Student: The target is a YxeA family protein from Lactobacillaceae: MRKWIYALVALIVVGLGFGWYQYEYGGQSYYTKITTKGERQVRTADNGDKYIDYQYKLPAYNKAGDKRTVDFNGNKERPLKRNAYLQLKVSRQKGVISWQAVTKGDVPAKATAKLDE

The starting binder is a nanobody: EVQLVESGGGVVQPGGSLRLSCAASGFTLSTSKTYWYRQAAGIERELIASIYYDGDTRYVDSVKGRFTISRDNSENTMYLQMNSLRAEDTGLYYCARSKNLVYSSPPGSKADIDYWGQGTLVTVSS

Predicted complex (target, then binder):
Amino acid sequence: MRKWIYALVALIVVGLGFGWYQYEYGGQSYYTKITTKGERQVRTADNGDKYIDYQYKLPAYNKAGDKRTVDFNGNKERPLKRNAYLQLKVSRQKGVISWQAVTKGDVPAKATAKLDE
Amino acid sequence: EVQLVESGGGVVQPGGSLRLSCAASGFTLSTSKTYWYRQAAGIERELIASIYYDGDTRYVDSVKGRFTISRDNSENTMYLQMNSLRAEDTGLYYCARSKNLVYSSPPGSKADIDYWGQGTLVTVSS
């Protein structure tokens, strides 16, 4: 009987720890629209080579319509395509981690409503 | 499950042409960056070409003007057209998918790769 209780408590502790970790470090989805050409940067790679990137600071919205200003690089030597919709993975600790292109139909309705205002 | 399957490798003479294919499944090519890498015997894999979600391309200098990366979104397949082949182009050719990290230094570094194909062998024999 006591081993049961200890096993159940251990499962609860692991579940709470995993939940907290996902809240702090797991990415949440936000959506943005490329409405500017971005700010051109010259960056230095680890091997010393120079390369071009573009930095974006744009409003983004999650599926509930909550706004967040996002700051990210396109990781591309030319500007991102204007009016493209992106899904961003945003961490509370790290900010924008990654992004991918999506179609307008893949964007949650509340986010689209804000982005197309 | 994400998979990348290369095909189209073979033996060609110098100056010849070859077209490689990379069939993608488990994801849509137009949502991310994808790459062609090659590996000659005894050296590390090197990035040779990249294609972005919007179709923009990038090449390393050693293949510029000779190789063309492209994509057919309806077939979810990436291609590498290789022209004017040289003996130094011999190697194992891989397609790869980006993690889509907002930062990689340099862009297309191995740290940015989450999936690799099995590779297809290209031999350019004189």

Where do they meet?

Tutor: The binder's CDR2 loop meets a charged target loop around Lys76, Glu77 and Arg78, while CDR1 and CDR3 reach the target strand carrying Trp99 and Ala101. Numbering is sequential along each chain. All structures and binding effects here are computed, not measured.

Student: Binder Lys110, in CDR3, has no lasting contact with the target. What's the likely effect of Lys110Ala?

Tutor: Likely a loss in binding, so the starting design remains our baseline. The candidate has no reliable placement on the target, and the contacts don't explain why.

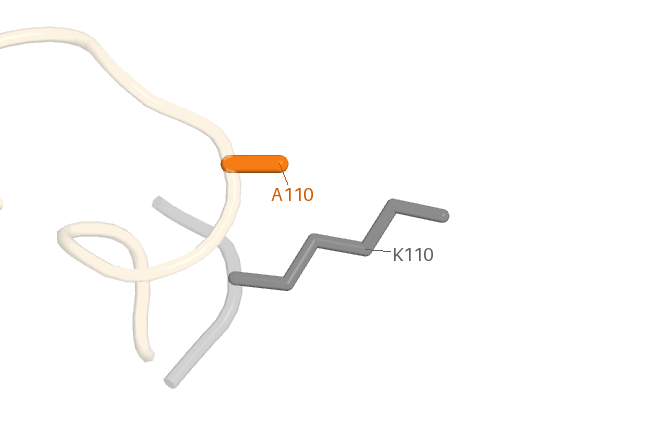
Lys110Ala, with the old side chain gray and the new orange; target residues, blue in other close-ups, are too distant to appear. Here and below, any dashes link polar atoms that lie close in one sampled model; only those that persist from model to model count as bonds in the text.

Student: CDR3's Lys99 only grazes target Ser98. Does Lys99Tyr leave binding intact?

Tutor: No, it is predicted to impair binding severely, with no settled arrangement of the complex. So faint an original contact offers little explanation.

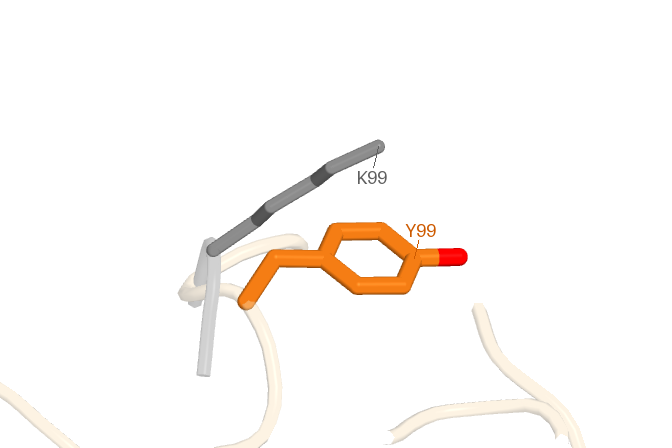
Lys99Tyr, with no target residue near enough to draw.

Student: Binder Thr31 pairs backbones with target Ala101, Lys33 brushes target Asn75, Arg58 forms a salt bridge with target Glu77, and Ser98 has no stable partner. Would Thr31Asn + Lys33Phe + Arg58Lys + Ser98Asp make the binder better?

Tutor: Probably not; it looks far worse. Without a dependable structure, I can't assign the loss to any one mutation.

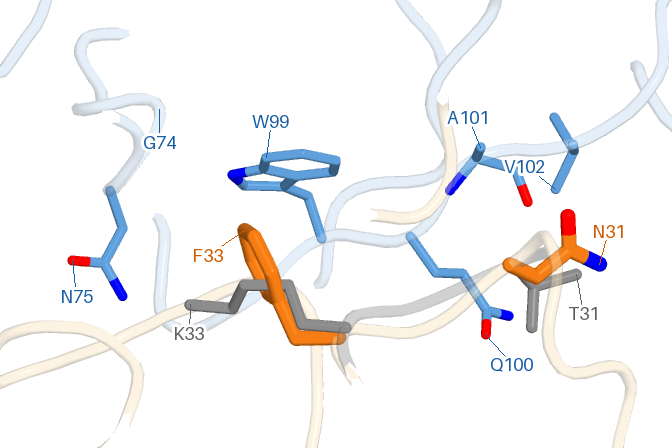
Thr31Asn and Lys33Phe overlaid on the baseline pose, near target Asn75, Trp99 and Ala101.

Student: CDR3's Leu101 lightly touches target Asn75, Ile97 and Ser98. Characterise the effect of Leu101Gly on binding.

Tutor: Unfavourable: predicted binding suffers, and the binder's position becomes uncertain. Glycine adds backbone freedom, which may be costly in this version of the loop.

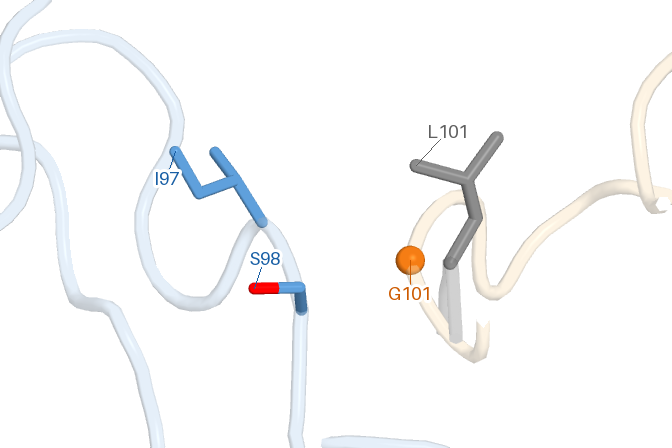
Leu101Gly beside target Ile97 and Ser98.

Student: In CDR2, Asp54 forms a salt bridge with target Lys76, Asp56 with target Lys76 and Arg78, and Arg58 with target Glu77. Predict the outcome of Asp54Pro + Asp56Glu + Arg58Ser + Leu101Val.

Tutor: Complex formation is predicted to be strongly disfavoured, with no clear binding mode. Proline and serine remove charges that complement the target loop, a plausible cause, though no mutation is isolated.

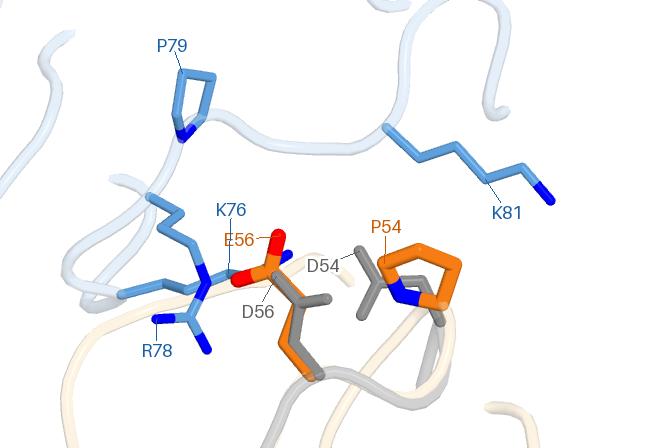
Asp54Pro and Asp56Glu overlaid on the baseline pose, near target Lys76, Arg78 and Lys81.

Student: Binder Tyr53 nestles among target Leu80, Ala84, Trp99 and Ala101 and hydrogen-bonds to the target's Lys81 backbone. Binder Val102 rests against target Val96 and Ile97, and Ser105 skims the target around Ala45. What's the likely effect of Tyr53Leu + Asp56Ser + Val102Ile + Ser105Ala?

Tutor: Likely a large loss in binding. No trustworthy complex emerges, but losing both the aromatic ring and Asp56's charge could contribute.

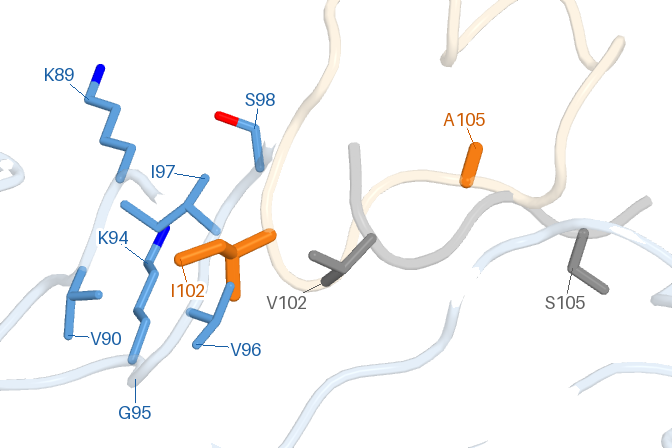
Val102Ile and Ser105Ala overlaid on the baseline pose, with target Val96, Ile97 and Ser98.

Student: CDR3's Ser104 hydrogen-bonds to target Asn75. Does Ser104Pro leave binding intact?

Tutor: No, modelled binding weakens, and the geometry is uncertain. Proline cannot donate a hydrogen bond and restricts the backbone; either might matter.

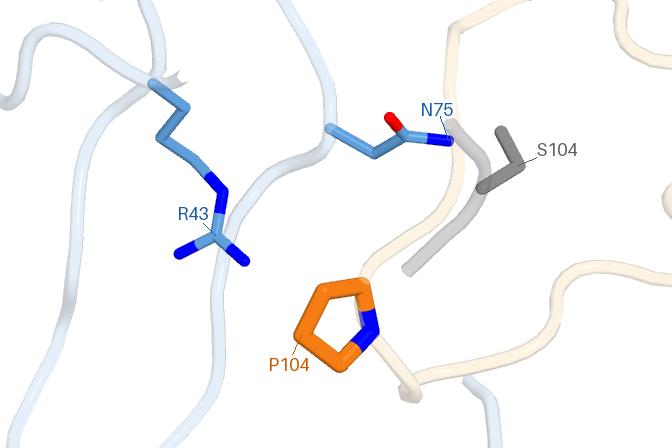
Ser104Pro overlaid on the baseline pose, near target Arg43 and Asn75.

Student: Binder Thr57 has a backbone hydrogen bond to target Arg78, and Pro107 lies against target Tyr51 and Asn75. Would Lys33Asn + Asp56Tyr + Thr57Gln + Pro107Gly make the binder better?

Tutor: Probably not; it looks much worse and cannot be placed convincingly. Removing Asp56's salt bridges and Pro107's rigid packing surface may both hurt.

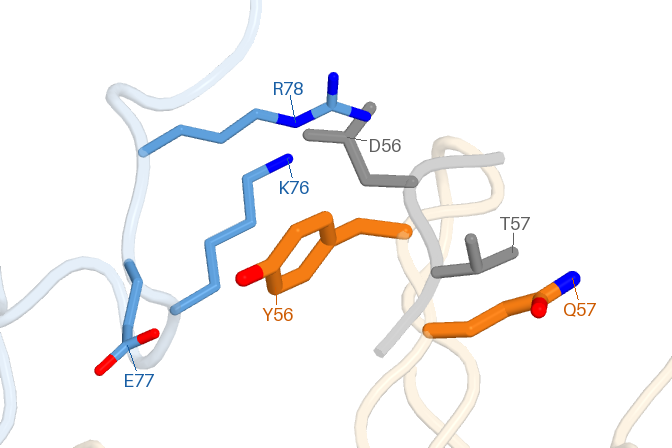
Asp56Tyr and Thr57Gln beside target Lys76, Glu77 and Arg78.

Student: Still on the starting design, Lys33 grazes target Asn75, Arg58 pairs with target Glu77, and Val102 shares a backbone hydrogen bond with target Ile97. Characterise the effect of Lys33His + Arg58Lys + Val102Ser.

Tutor: Favourable: predicted binding improves, and this becomes the baseline. His33 hydrogen-bonds to the target's Gly74 backbone and fits against its Asn75 and Trp99. Lys58 keeps the salt bridge, while Ser102 trades valine's contacts for a backbone hydrogen bond to target Asn73.

Elsewhere, binder Ser105 gains a bond to target Tyr51 and Pro107 reaches target Lys76, though Tyr52 loses its bond to the target's Asn75 backbone. Histidine's compact polar ring seems to suit this partly polar, partly aromatic spot, but the mutations share the credit.

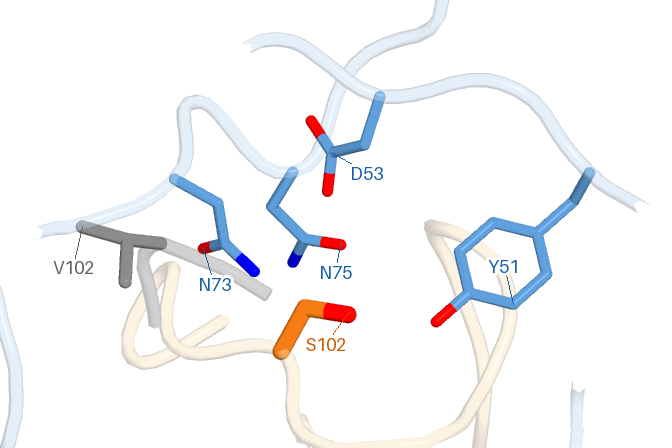
Val102Ser, with the earlier binder overlaid on the new pose, near target Tyr51, Asn73 and Asn75.

Student: Binder Tyr35 brushes target Asn75, Asp54 contacts target Lys76 and Lys81, and Pro106 and Pro107 together cover target Ala45, Tyr51, Asn75 and Lys76. Predict the outcome of Tyr35Gly + Asp54Thr + Pro106Leu + Pro107Thr.

Tutor: Complex formation is predicted to be heavily disfavoured, leaving no credible pose. The candidate gives up a salt bridge, an aromatic side chain and prolines that may shape CDR3; their effects can't be separated.

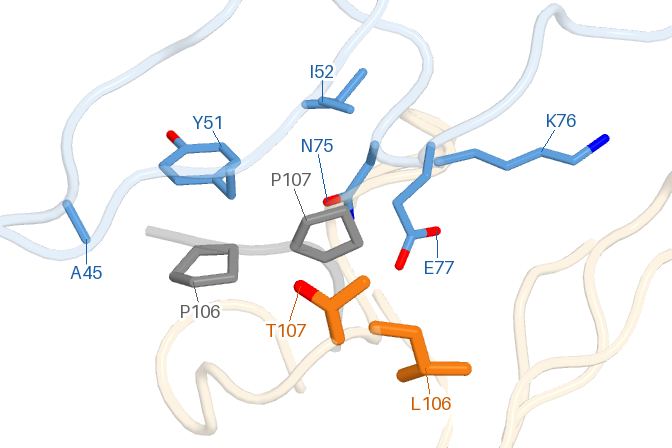
Pro106Leu and Pro107Thr overlaid on the baseline pose, near target Ala45, Tyr51 and Asn75.

Student: CDR3's Ser105 now has a backbone hydrogen bond to target Tyr51. What's the likely effect of Ser105Gly?

Tutor: Likely a gain in binding, and it joins the baseline. Gly105 only skims that tyrosine, while binder Asp54 gains a hydrogen bond to the target's Lys81 backbone. Perhaps glycine eases the turn before the prolines, letting the binder settle better.

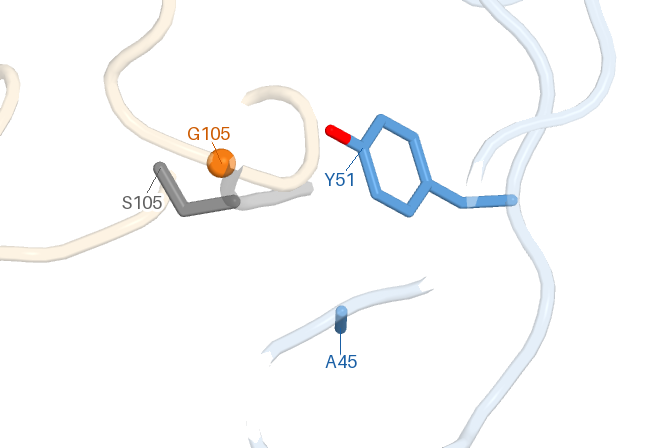
Ser105Gly beside target Ala45 and Tyr51.

Student: CDR2's Tyr52 leans on target Lys76 and now hydrogen-bonds to target Glu77. Does Tyr52Phe leave binding intact?

Tutor: No, predicted binding falls sharply. Phe52 keeps the packing but lacks the hydroxyl that bonds to the glutamate. Binder Asp54 also loses its new backbone bond, and Pro107 its contact with target Glu77. The hydroxyl probably helps align this whole region.

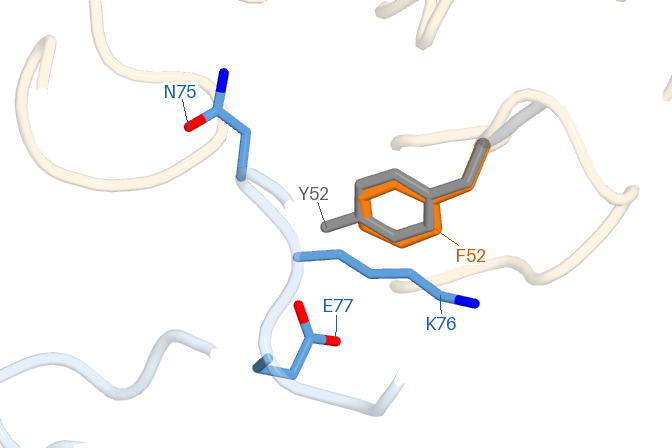
Tyr52Phe beside target Asn75, Lys76 and Glu77.

Student: In CDR3, Lys99 and Leu101 still make only glancing contacts, while Tyr103 rests on target Arg43 and Asn73. Would Lys99Tyr + Leu101Gly + Tyr103Gly make the binder better?

Tutor: Probably not; it looks worse, so the baseline stays. Gly101 gains a backbone hydrogen bond to target Asn75, but neither Tyr99 nor Gly103 holds a contact. Binder Ser102 also loses the bonds it makes in this baseline to the backbone of target Val96 and Ile97. Losing Tyr103's ring while adding glycines may leave the loop too loose.

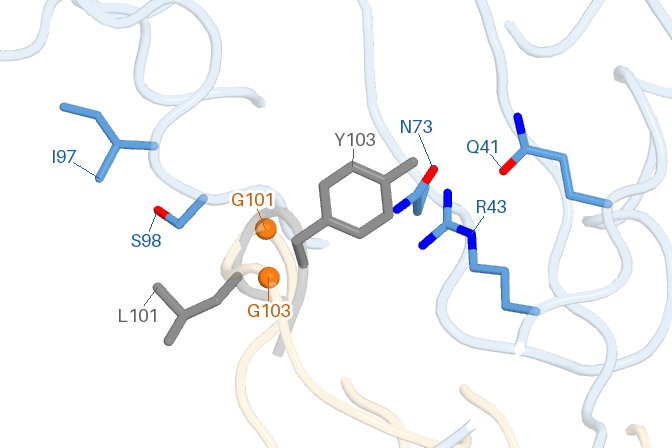
Leu101Gly and Tyr103Gly near target Arg43, Asn73 and Ile97.

Student: Binder Thr31 touches and pairs backbones with target Ala101. Binder Ser98 grazes target Asn75, and Lys99 and Leu101 graze the target around its own Ser98. Characterise the effect of Thr31Tyr + Ser98Gly + Lys99Tyr + Leu101Gly.

Tutor: Favourable: computed binding improves, and all four enter the baseline. Tyr31 keeps the backbone pairing, spreads over target Ala101, Val102 and Thr103, and hydrogen-bonds to target Asp106. Tyr99 lies against target Ser98 and pairs backbones with target Trp99. The glycines make little contact, and binder Ser102 loses its bond to target Ile97.

Lys99Tyr and Leu101Gly each look harmful alone in the starting design, so context matters. Tyr31's longer reach and a more pliable CDR3 may both help, but neither is isolated.

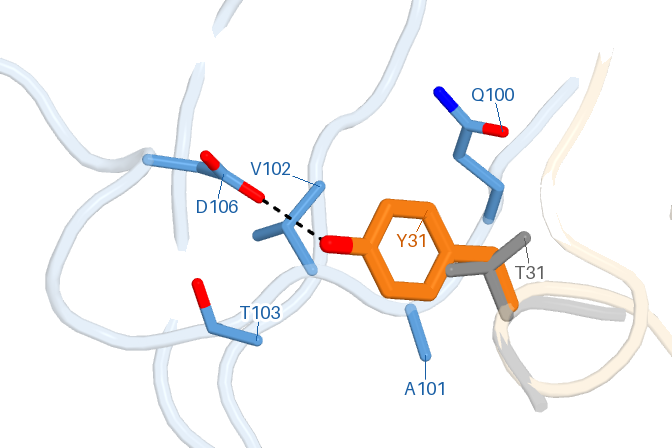
Thr31Tyr beside target Ala101, Val102, Thr103 and Asp106.

Student: Binder Tyr53 occupies the hydrophobic patch around target Leu80, Tyr99 pairs with target Trp99, and Asn100 hydrogen-bonds to target Asn75 and the target's Trp99 backbone. Predict the outcome of Tyr53Trp + Tyr99Pro + Asn100Met.

Tutor: Complex formation is predicted to be greatly disfavoured. Trp53 and Met100 still pack, but all three positions lose their hydrogen bonds, and Pro99, lacking a backbone NH, disengages. Binder Tyr31 and His33 lose their hydrogen bonds too. Nonpolar bulk apparently cannot replace this polar network.

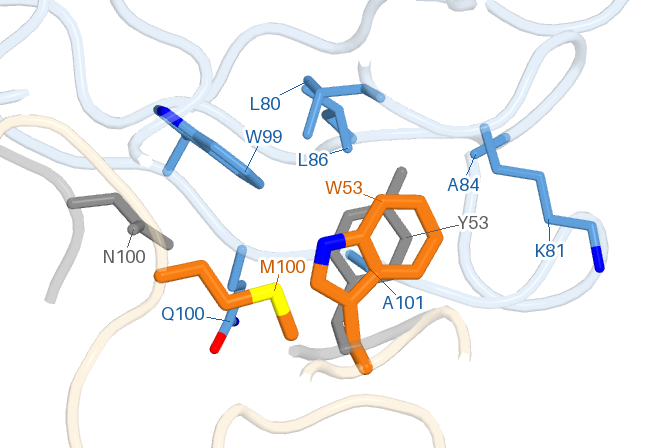
Tyr53Trp and Asn100Met near target Leu80, Lys81, Trp99 and Ala101.

Student: With Tyr53 and Asn100 in place and Tyr31 reaching target Asp106, what's the likely effect of Tyr31Thr + Tyr53Trp + Asn100Gly?

Tutor: Likely a large loss in binding. Thr31 contacts only target Ala101, Trp53 packs without bonding to the target's Lys81 backbone, and Gly100 has just a backbone bond to target Trp99. The missing side-chain hydrogen bonds may together explain it.

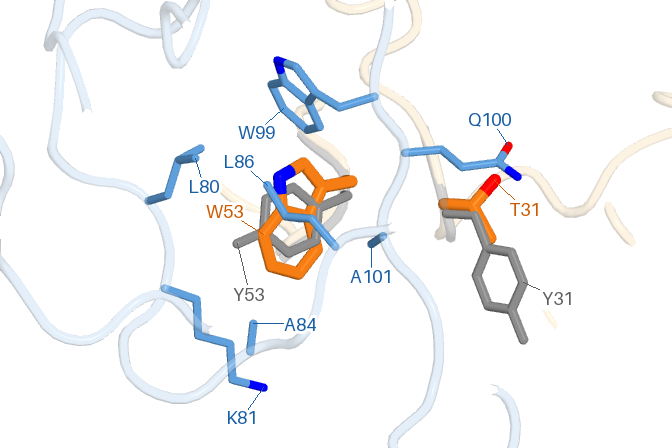
Tyr53Trp and Tyr31Thr near target Leu80, Trp99 and Ala101.

Student: Binder Tyr53 and Asn100 have the same contacts as before, and CDR3's Asp112 scarcely reaches target Asn75. Does Tyr53Met + Asn100Trp + Asp112Gln leave binding intact?

Tutor: No, it is expected to impair binding badly. Met53 and Trp100 both touch target Trp99 but make no hydrogen bonds, Gln112 stays peripheral, and binder Tyr99 loses its backbone pairing. Lost polar contacts again seem likely causes, though positions 53 and 100 never change alone.

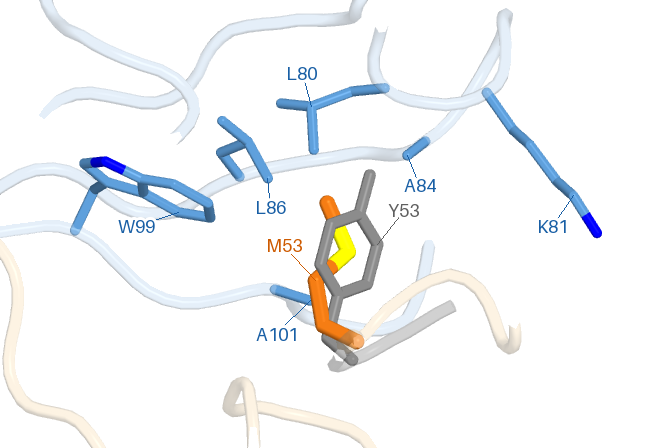
Tyr53Met among target Leu80, Ala84, Trp99 and Ala101.

Student: Which design comes out best overall?

Tutor: The one carrying Thr31Tyr + Lys33His + Arg58Lys + Ser98Gly + Lys99Tyr + Leu101Gly + Val102Ser + Ser105Gly. It is predicted to bind far better than the start, with a confidently modelled interface: EVQLVESGGGVVQPGGSLRLSCAASGFTLSYSHTYWYRQAAGIERELIASIYYDGDTKYVDSVKGRFTISRDNSENTMYLQMNSLRAEDTGLYYCARGYNGSYSGPPGSKADIDYWGQGTLVTVSS

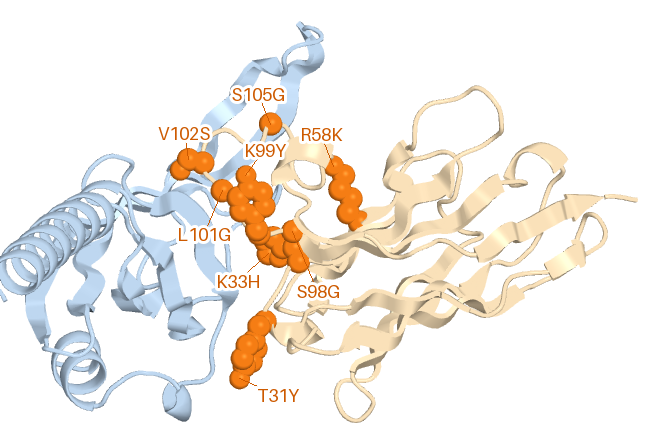
The final complex, target pale blue and binder pale orange, with side chains that differ from the start as orange spheres.

Student: So what does this target want from a binder?

Tutor: The predictions favour a CDR2 that complements the charged target loop: aspartates at 54 and 56 facing target Lys76 and Arg78, and a positive residue at 58 facing target Glu77. They favour tyrosine at 52, whose hydroxyl has the most direct support, and side chains that both pack and hydrogen-bond at binder Tyr31, His33, Tyr53 and Asn100, where the evidence comes from combined mutations.

In CDR3, they favour Gly105 ahead of the packing residues Pro106 and Pro107, and backbone pairing with target Trp99. Binder Tyr99 and Gly101 appear in an improved candidate only alongside Tyr31 and Gly98. The predictions argue against removing CDR2's charges, putting proline at 104, or trading hydrogen-bonding side chains for mere bulk.